# Reshaping a nanobody against a DUF4351 protein

The target is a DUF4351 domain-containing protein from Alcaligenaceae, possibly just one domain of it, and the binder is a 118-residue nanobody.

Target sequence: MSYVTSVERVRLKREREEGKVEGRAEGKAEGKTEGFAALLSTLIARKFGVLPDWAKVRLVAADDVTLNRWAEQILDAQCIEDVFK

Starting nanobody: EVQLVESGGGLVQPGGSLRLSCAASDYILRNATPGWYRQAPGKGREFVAAIFSGGYTIYADSVKGRFTISRDNSKNTVYLQMNSLRAEDTAVYYCAATRRGRRSKIYWGQGTQVTVSS

This is the structural model for those sequences.
Amino acid sequence: MSYVTSVERVRLKREREEGKVEGRAEGKAEGKTEGFAALLSTLIARKFGVLPDWAKVRLVAADDVTLNRWAEQILDAQCIEDVFK
Amino acid sequence: EVQLVESGGGLVQPGGSLRLSCAASDYILRNATPGWYRQAPGKGREFVAAIFSGGYTIYADSVKGRFTISRDNSKNTVYLQMNSLRAEDTAVYYCAATRRGRRSKIYWGQGTQVTVSS
Repeated sequence: MSYVTSVERVRLKREREEGKVEGRAEGKAEGKTEGFAALLSTLIARKFGVLPDWAKVRLVAADDVTLNRWAEQILDAQCIEDVFK
Repeated sequence: EVQLVESGGGLVQPGGSLRLSCAASDYILRNATPGWYRQAPGKGREFVAAIFSGGYTIYADSVKGRFTISRDNSKNTVYLQMNSLRAEDTAVYYCAATRRGRRSKIYWGQGTQVTVSS
């Protein structure tokens, strides 16, 4: 077995493991954002009562940038519409 | 490649029940928010229900108390139990899953027909 072959095998194994780690990190980040969406939905409902259907649709579909903006706005919101501006 | 496949639609009388299933072709549902939408003839698609990974559920006002969304992570499947069906529940029902993170994307199934008719 040549030295070059052994180095190539180690590098390919590392590349496969790095790809698995990156995939797990992306899945973990997506799960944290999904959990954040659930928490934010709960907090908005507790502050303003029953969520109207339009708000439910937005909370289910929102990405992490949008969810973060709404989380900042909830503290200053005087009505549910203020959260989603 | 992500695919969502609905099943369980059909014809049912008012007051009847149906259970819809949505199976994912990969593990998308582990980190996504699955839900159900419906579209009646000549109308836009409307939200029905969603379930978050922690078990928190959200329902449209029109179905709350009659429909129950649930998930089975071991089968990568989400369900919609529909009880006390009414004529206005007649629609094509679509499974959807919202995947979040750096880019948000909603994956859609092809739909299953539910017809409530006497």

The site is mostly helical. One stretch of the target runs from G23 to T42, mixing charged residues with glycines and alanines. Another runs from D53 to A61 and leads into a loop at A62 and D63. Numbering is sequential along each chain and follows no antibody scheme.

All structures here were computed, so every effect on binding is a prediction, not a measurement. Each variant was built on the running best and compared with it.

## F52Y

The first entry was F52Y, in the binder's CDR2, and predicted binding persisted unchanged. Phenylalanine lay against the target's E34, A37 and A38, and tyrosine did the same. The added hydroxyl found no partner, and the starting design stayed in place.

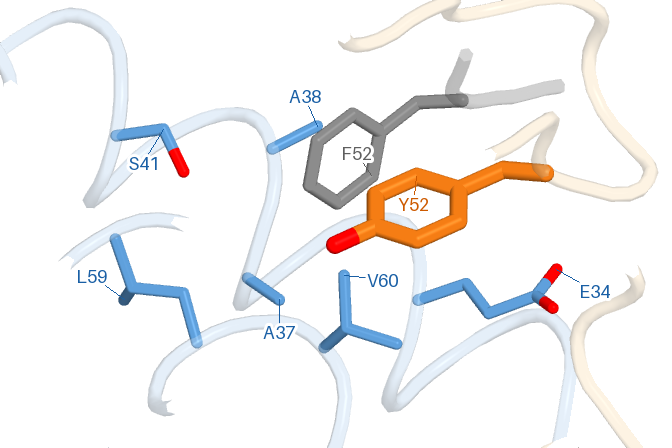
F52Y beside target E34, A37, A38 and V60, with the old side chain in gray, the new one in orange and target residues in blue. The close-ups each come from a single predicted structure, whose polar contacts are dashed; the description keeps to bonds found in a majority of the models.

## Y56F

Y56F, also in CDR2, amounted to a downgrade in predicted binding. Both rings rested on the target's S41, so the contacts don't explain why removing the hydroxyl hurt. The tyrosine was retained.

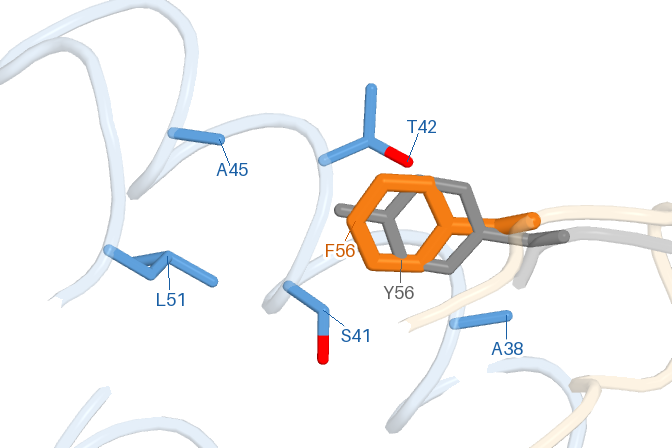
Y56F with target A38, S41 and T42.

## N31L

Following N31L in CDR1, the target was predicted to be bound better than by the starting design. Asparagine had sat against the target's G27, E30 and G31, whereas leucine leaned on E26, presumably using the glutamate's nonpolar stem. The salt bridge to target E30 also passed from binder R99 to R100, so the gain may reflect a wider resettling. This variant became the running best.

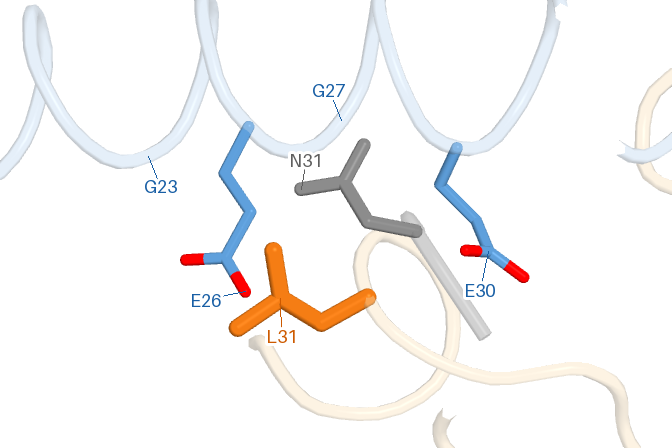
N31L near target E26, G27 and E30, with the old binder laid onto the new pose.

## F52Y with L31 in place

Under F52Y on this new background, modelled affinity held steady. Tyrosine again covered the target's E34, A37 and A38, while a few neighboring contacts shifted. With no clear gain, phenylalanine stayed.

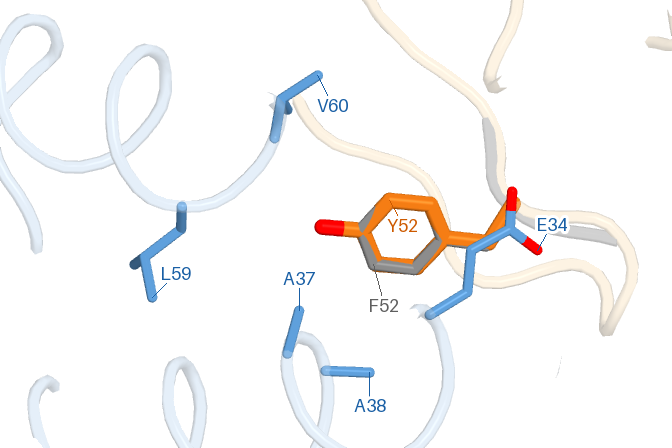
F52Y on the L31 background, with target E34, A37 and A38.

## F52T

F52T severely impaired predicted binding. Threonine still touched the target's E34 but no longer reached A37 or A38. Alanines leave a low, nonpolar patch on a helix, and covering it probably takes a broad side chain. The substitution was dropped.

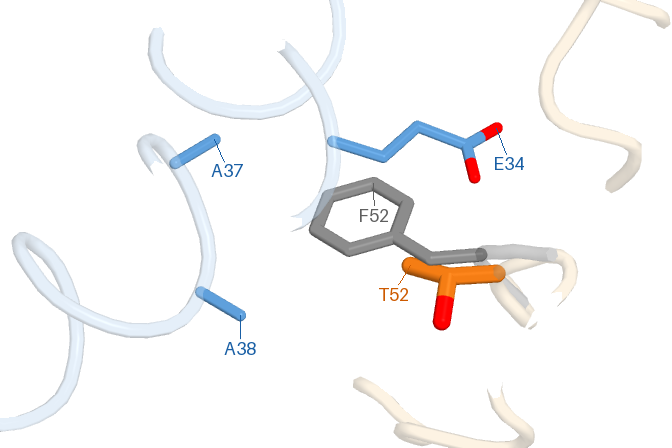
F52T facing target E34, A37 and A38.

## Y56L

Once the binder acquired Y56L, the modelled complex was far less stable. In the running best, tyrosine spanned the target's A38 and S41, but leucine met only A38. Farther away, binder L31 left target E26, and the E30 salt bridge reverted from R100 to R99. Leucine may be a poor stand-in for a flat ring here, and it was not kept.

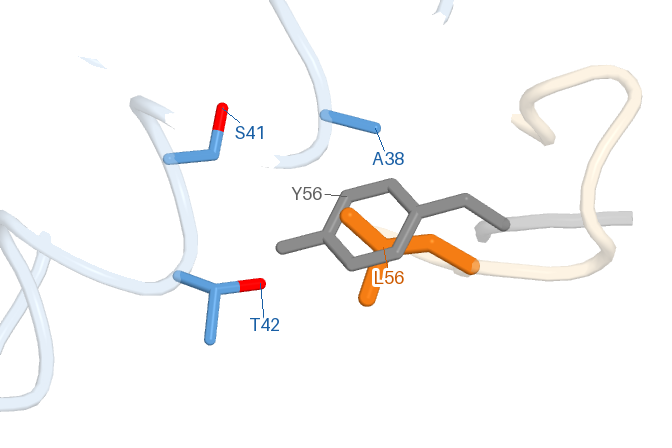
Y56L alongside target A38, S41 and T42.

## F52R

With F52R, predicted binding deteriorated sharply relative to the running best. Arginine gave up the target's A38 but formed a salt bridge with E34 and hydrogen bonds to the backbone of L59, V60 and A62. The pose shifted, however, and binder T33 and the S53 backbone lost their hydrogen bonds to E34. The new polar contacts apparently could not repay that disruption, so F52 remained.

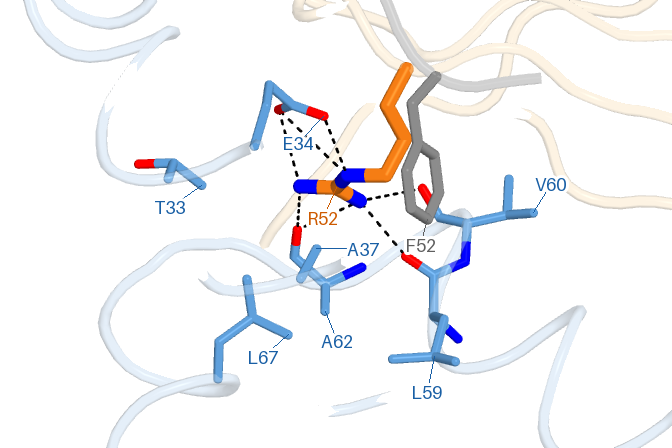
F52R among target E34, A37, L59, V60 and A62.

## L31P

L31P came out as a major downgrade to computed binding. Proline exchanged leucine's contact with target E26 for G27 and E30, and the E30 salt bridge returned to binder R99. That resembled the arrangement with asparagine, and proline's rigid backbone may also have constrained CDR1. Leucine stayed.

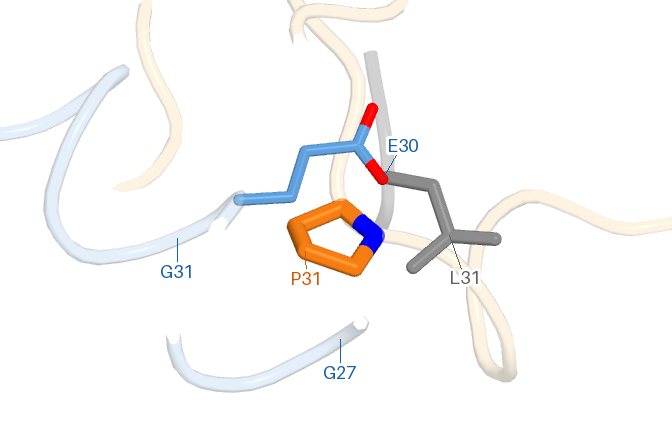
L31P near target G27, E30 and G31, with the old binder laid onto the new pose.

## T98K

After T98K in CDR3, the target was expected to be bound worse than by the running best. Lysine kept threonine's contact with target A61, hydrogen-bonded to its backbone and made a salt bridge with D63. Meanwhile, binder R100 lost its E30 salt bridge and its contact with A61. The long side chain may have gained its partners at R100's expense, and it was set aside.

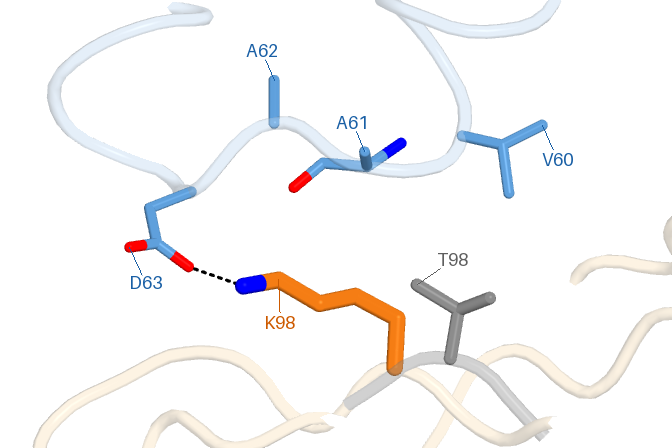
T98K next to target A61, A62 and D63.

## Y56H

Under Y56H, predicted affinity stayed about level. Histidine kept the target's A38 and let go of S41, as leucine had, but the rest of the interface held. This suggests that a flat ring mattered more than touching S41. The running best was unchanged.

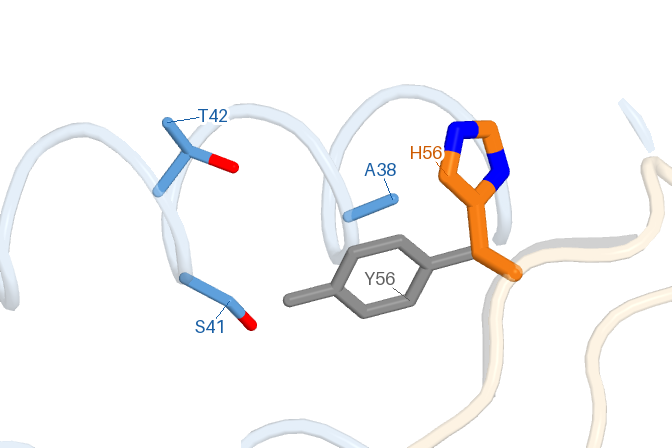
Y56H with target A38, S41 and T42.

## R100Y

R100Y, in CDR3, badly weakened predicted binding. Arginine had formed a salt bridge with target E30, lain against T33 and A61 through D63, and hydrogen-bonded to the backbone of V60 and A62. A positive group with several hydrogen-bond donors suits the exposed carbonyls at a helix end, and tyrosine probably could not fill that role. The variant yielded no reliable pose and was discarded.

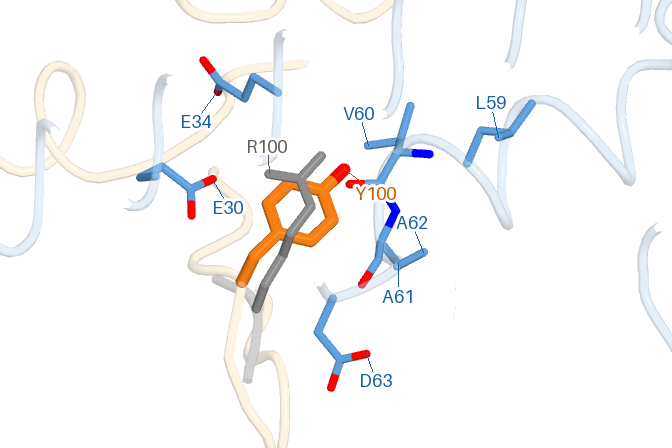
R100Y near target E30, V60 and A62, with the variant laid onto the earlier design's pose.

## I58L

When the binder took on I58L in CDR2, the modelled complex became more stable. Both isomers packed against the target's K56, whose long hydrocarbon stem suits a nonpolar neighbor. The visible difference was nearby, where binder F52 replaced A50 in contacting target V60. Leucine's different branching may have let the ring settle better. This became the running best, carrying L31 and L58.

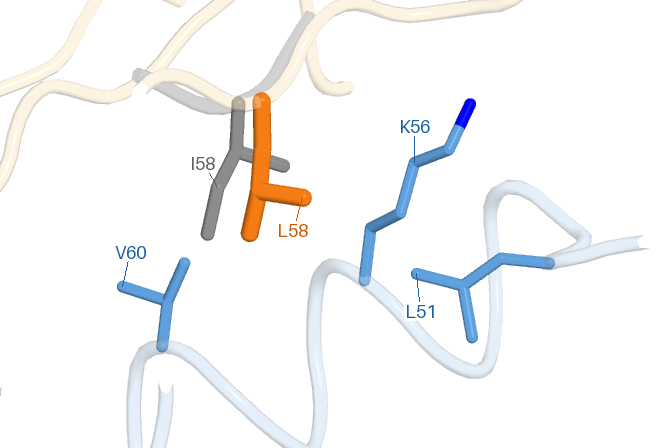
I58L beside target L51, K56 and V60.

## F52Y with L58 in place

This time, F52Y made predicted binding deteriorate steeply. Tyrosine held the target's E34, A37 and A38 but lacked the V60 contact that phenylalanine had just acquired. A hydroxyl tolerated on earlier backgrounds may no longer have fitted the adjusted packing. Phenylalanine was retained.

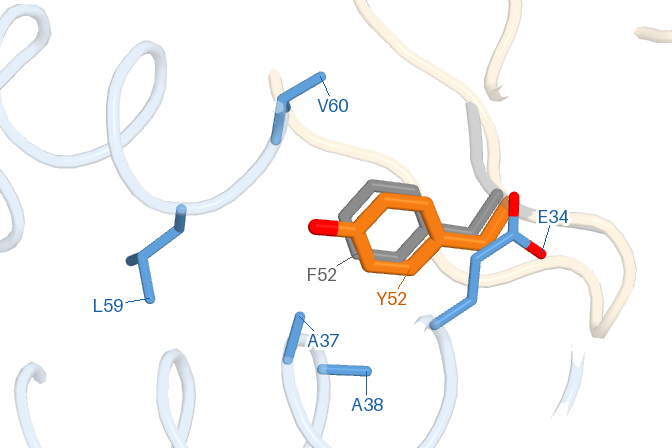
F52Y on the L58 background, with target E34, A37, A38 and V60.

## S53Y

S53Y, in CDR2, counted as a step down in modelled binding. Serine had hydrogen-bonded to target E34 through both its backbone and its side chain. Tyrosine kept the backbone bond but otherwise just rested on E34. Its ring apparently offered too little in exchange for the lost bond, and it was not adopted.

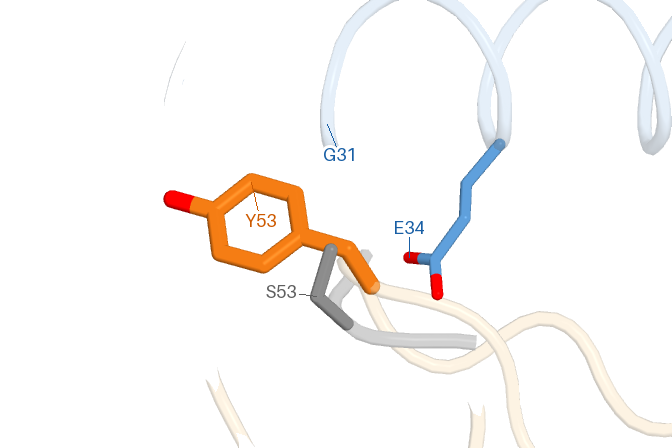
S53Y near target G31 and E34.

## Y56F with L31 and L58 in place

Following Y56F here, the target was predicted to be bound about as well as by the running best. Phenylalanine kept target A38 but moved from S41 toward E34, which gained hydrogen bonds from the backbone of binder residues 54 to 56. Binder T33 lost its bond to E34, and F52 slipped off A38. These gains and losses may have cancelled, and the running best stood.

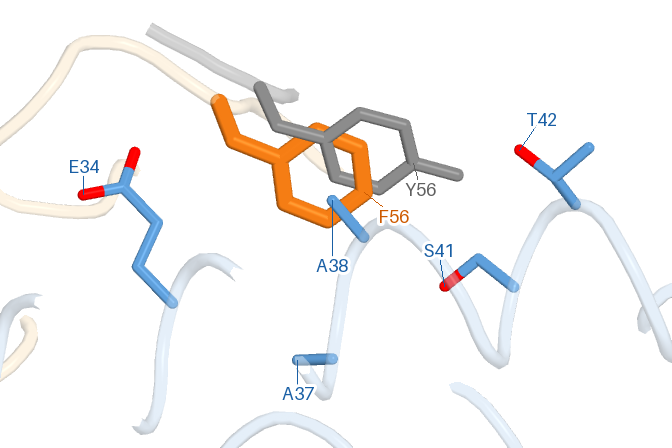
Y56F on the L31 and L58 background, with target E34, A38 and S41.

## T33V, S53R and Y56F

Under T33V, S53R and Y56F together, computed affinity went up. In CDR1, valine kept threonine's contact with target V60 and replaced its hydrogen bond to E34 with packing. Arginine gave up serine's side-chain bond to E34 but preserved the backbone one. It stretched over G27, G31 and E34 and hydrogen-bonded to the G27 backbone, which glycine's lack of a side chain leaves accessible. Phenylalanine sat on A38 and S41, as tyrosine had.

Y56F alone had been neutral on this background, and the other two were never tested singly, so the credit belongs to the set. All three entered the running best.

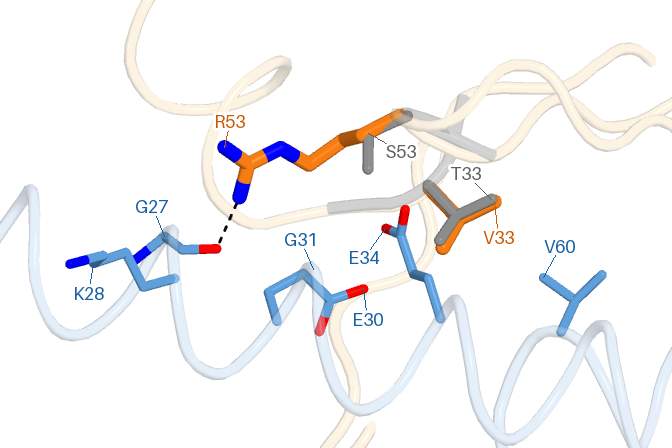
S53R and T33V with target G27, G31, E34 and V60.

## L58A

L58A greatly impaired predicted binding. Leucine had packed against the target's K56, while the alanine variant could not be placed on the target with confidence. A lone methyl group probably left a gap where isoleucine and leucine had both supplied nonpolar bulk. Leucine stayed.

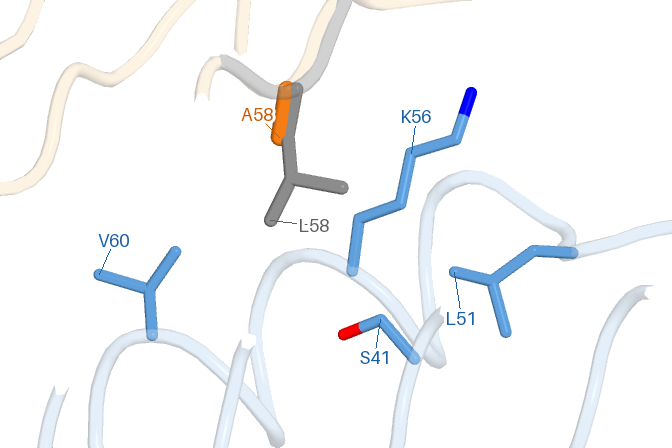
L58A near target L51, K56 and V60.

## T98S

With T98S in the binder, the complex was expected to be less stable. Threonine had nestled against the target's V60 and A61, but serine only grazed V60. Threonine's methyl group seemed to matter on this small nonpolar patch, and a new salt bridge from binder R103 to target E26 did not compensate. T98 was kept.

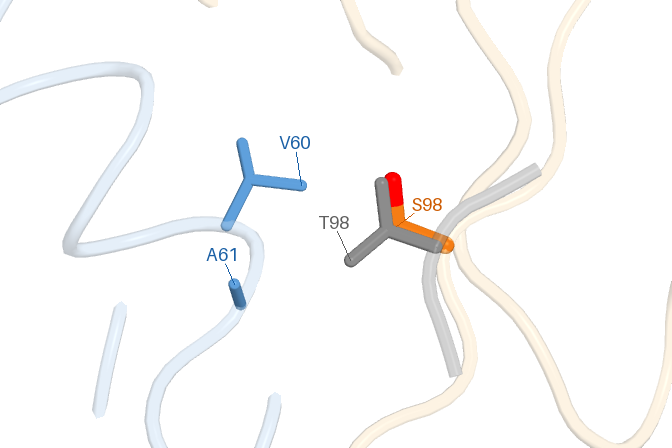
T98S beside target V60 and A61.

## The overall best design

The best design carried N31L, T33V, S53R, Y56F and I58L. It had a confidently modelled interface and was predicted to bind far better than the starting nanobody.

Final sequence: EVQLVESGGGLVQPGGSLRLSCAASDYILRLAVPGWYRQAPGKGREFVAAIFRGGFTLYADSVKGRFTISRDNSKNTVYLQMNSLRAEDTAVYYCAATRRGRRSKIYWGQGTQVTVSS

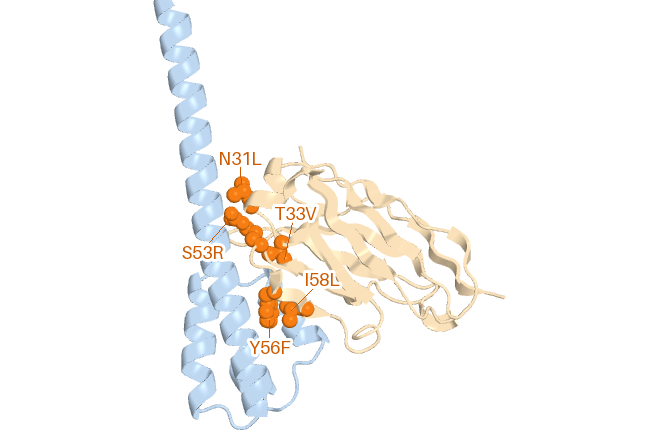
The whole final complex, with the target in pale blue, the binder in pale orange and side chains that differ from the start as orange spheres.

## What this target wants from a binder

The predictions favor nonpolar packing across the target's A37, A38, V60 and the stem of K56. Binder position 52 did best with phenylalanine, since tyrosine was tolerated only before L58 arrived. Position 58 needed aliphatic bulk, preferably leucine. Position 56 suited a flat ring, though the effect of phenylalanine depended on the background.

They also favor arginine at binder position 100, linking target E30 to the backbone around V60 and A62, with a compact threonine at 98 against V60 and A61. Along the glycine-rich helix, leucine was preferred at 31, and V33 and R53 helped as a set with F56. Binder F47, Y59 and D61 also contacted target K56 in the final model but were never varied.

The substitutions to avoid, by these predictions, are those that shrink the packing residues at 52, 58 or 98, or that put proline at 31, leucine at 56, or tyrosine at 53 or 100. Extra charge was no shortcut either: R52 and K98 both formed salt bridges, yet both displaced existing contacts and lowered predicted binding.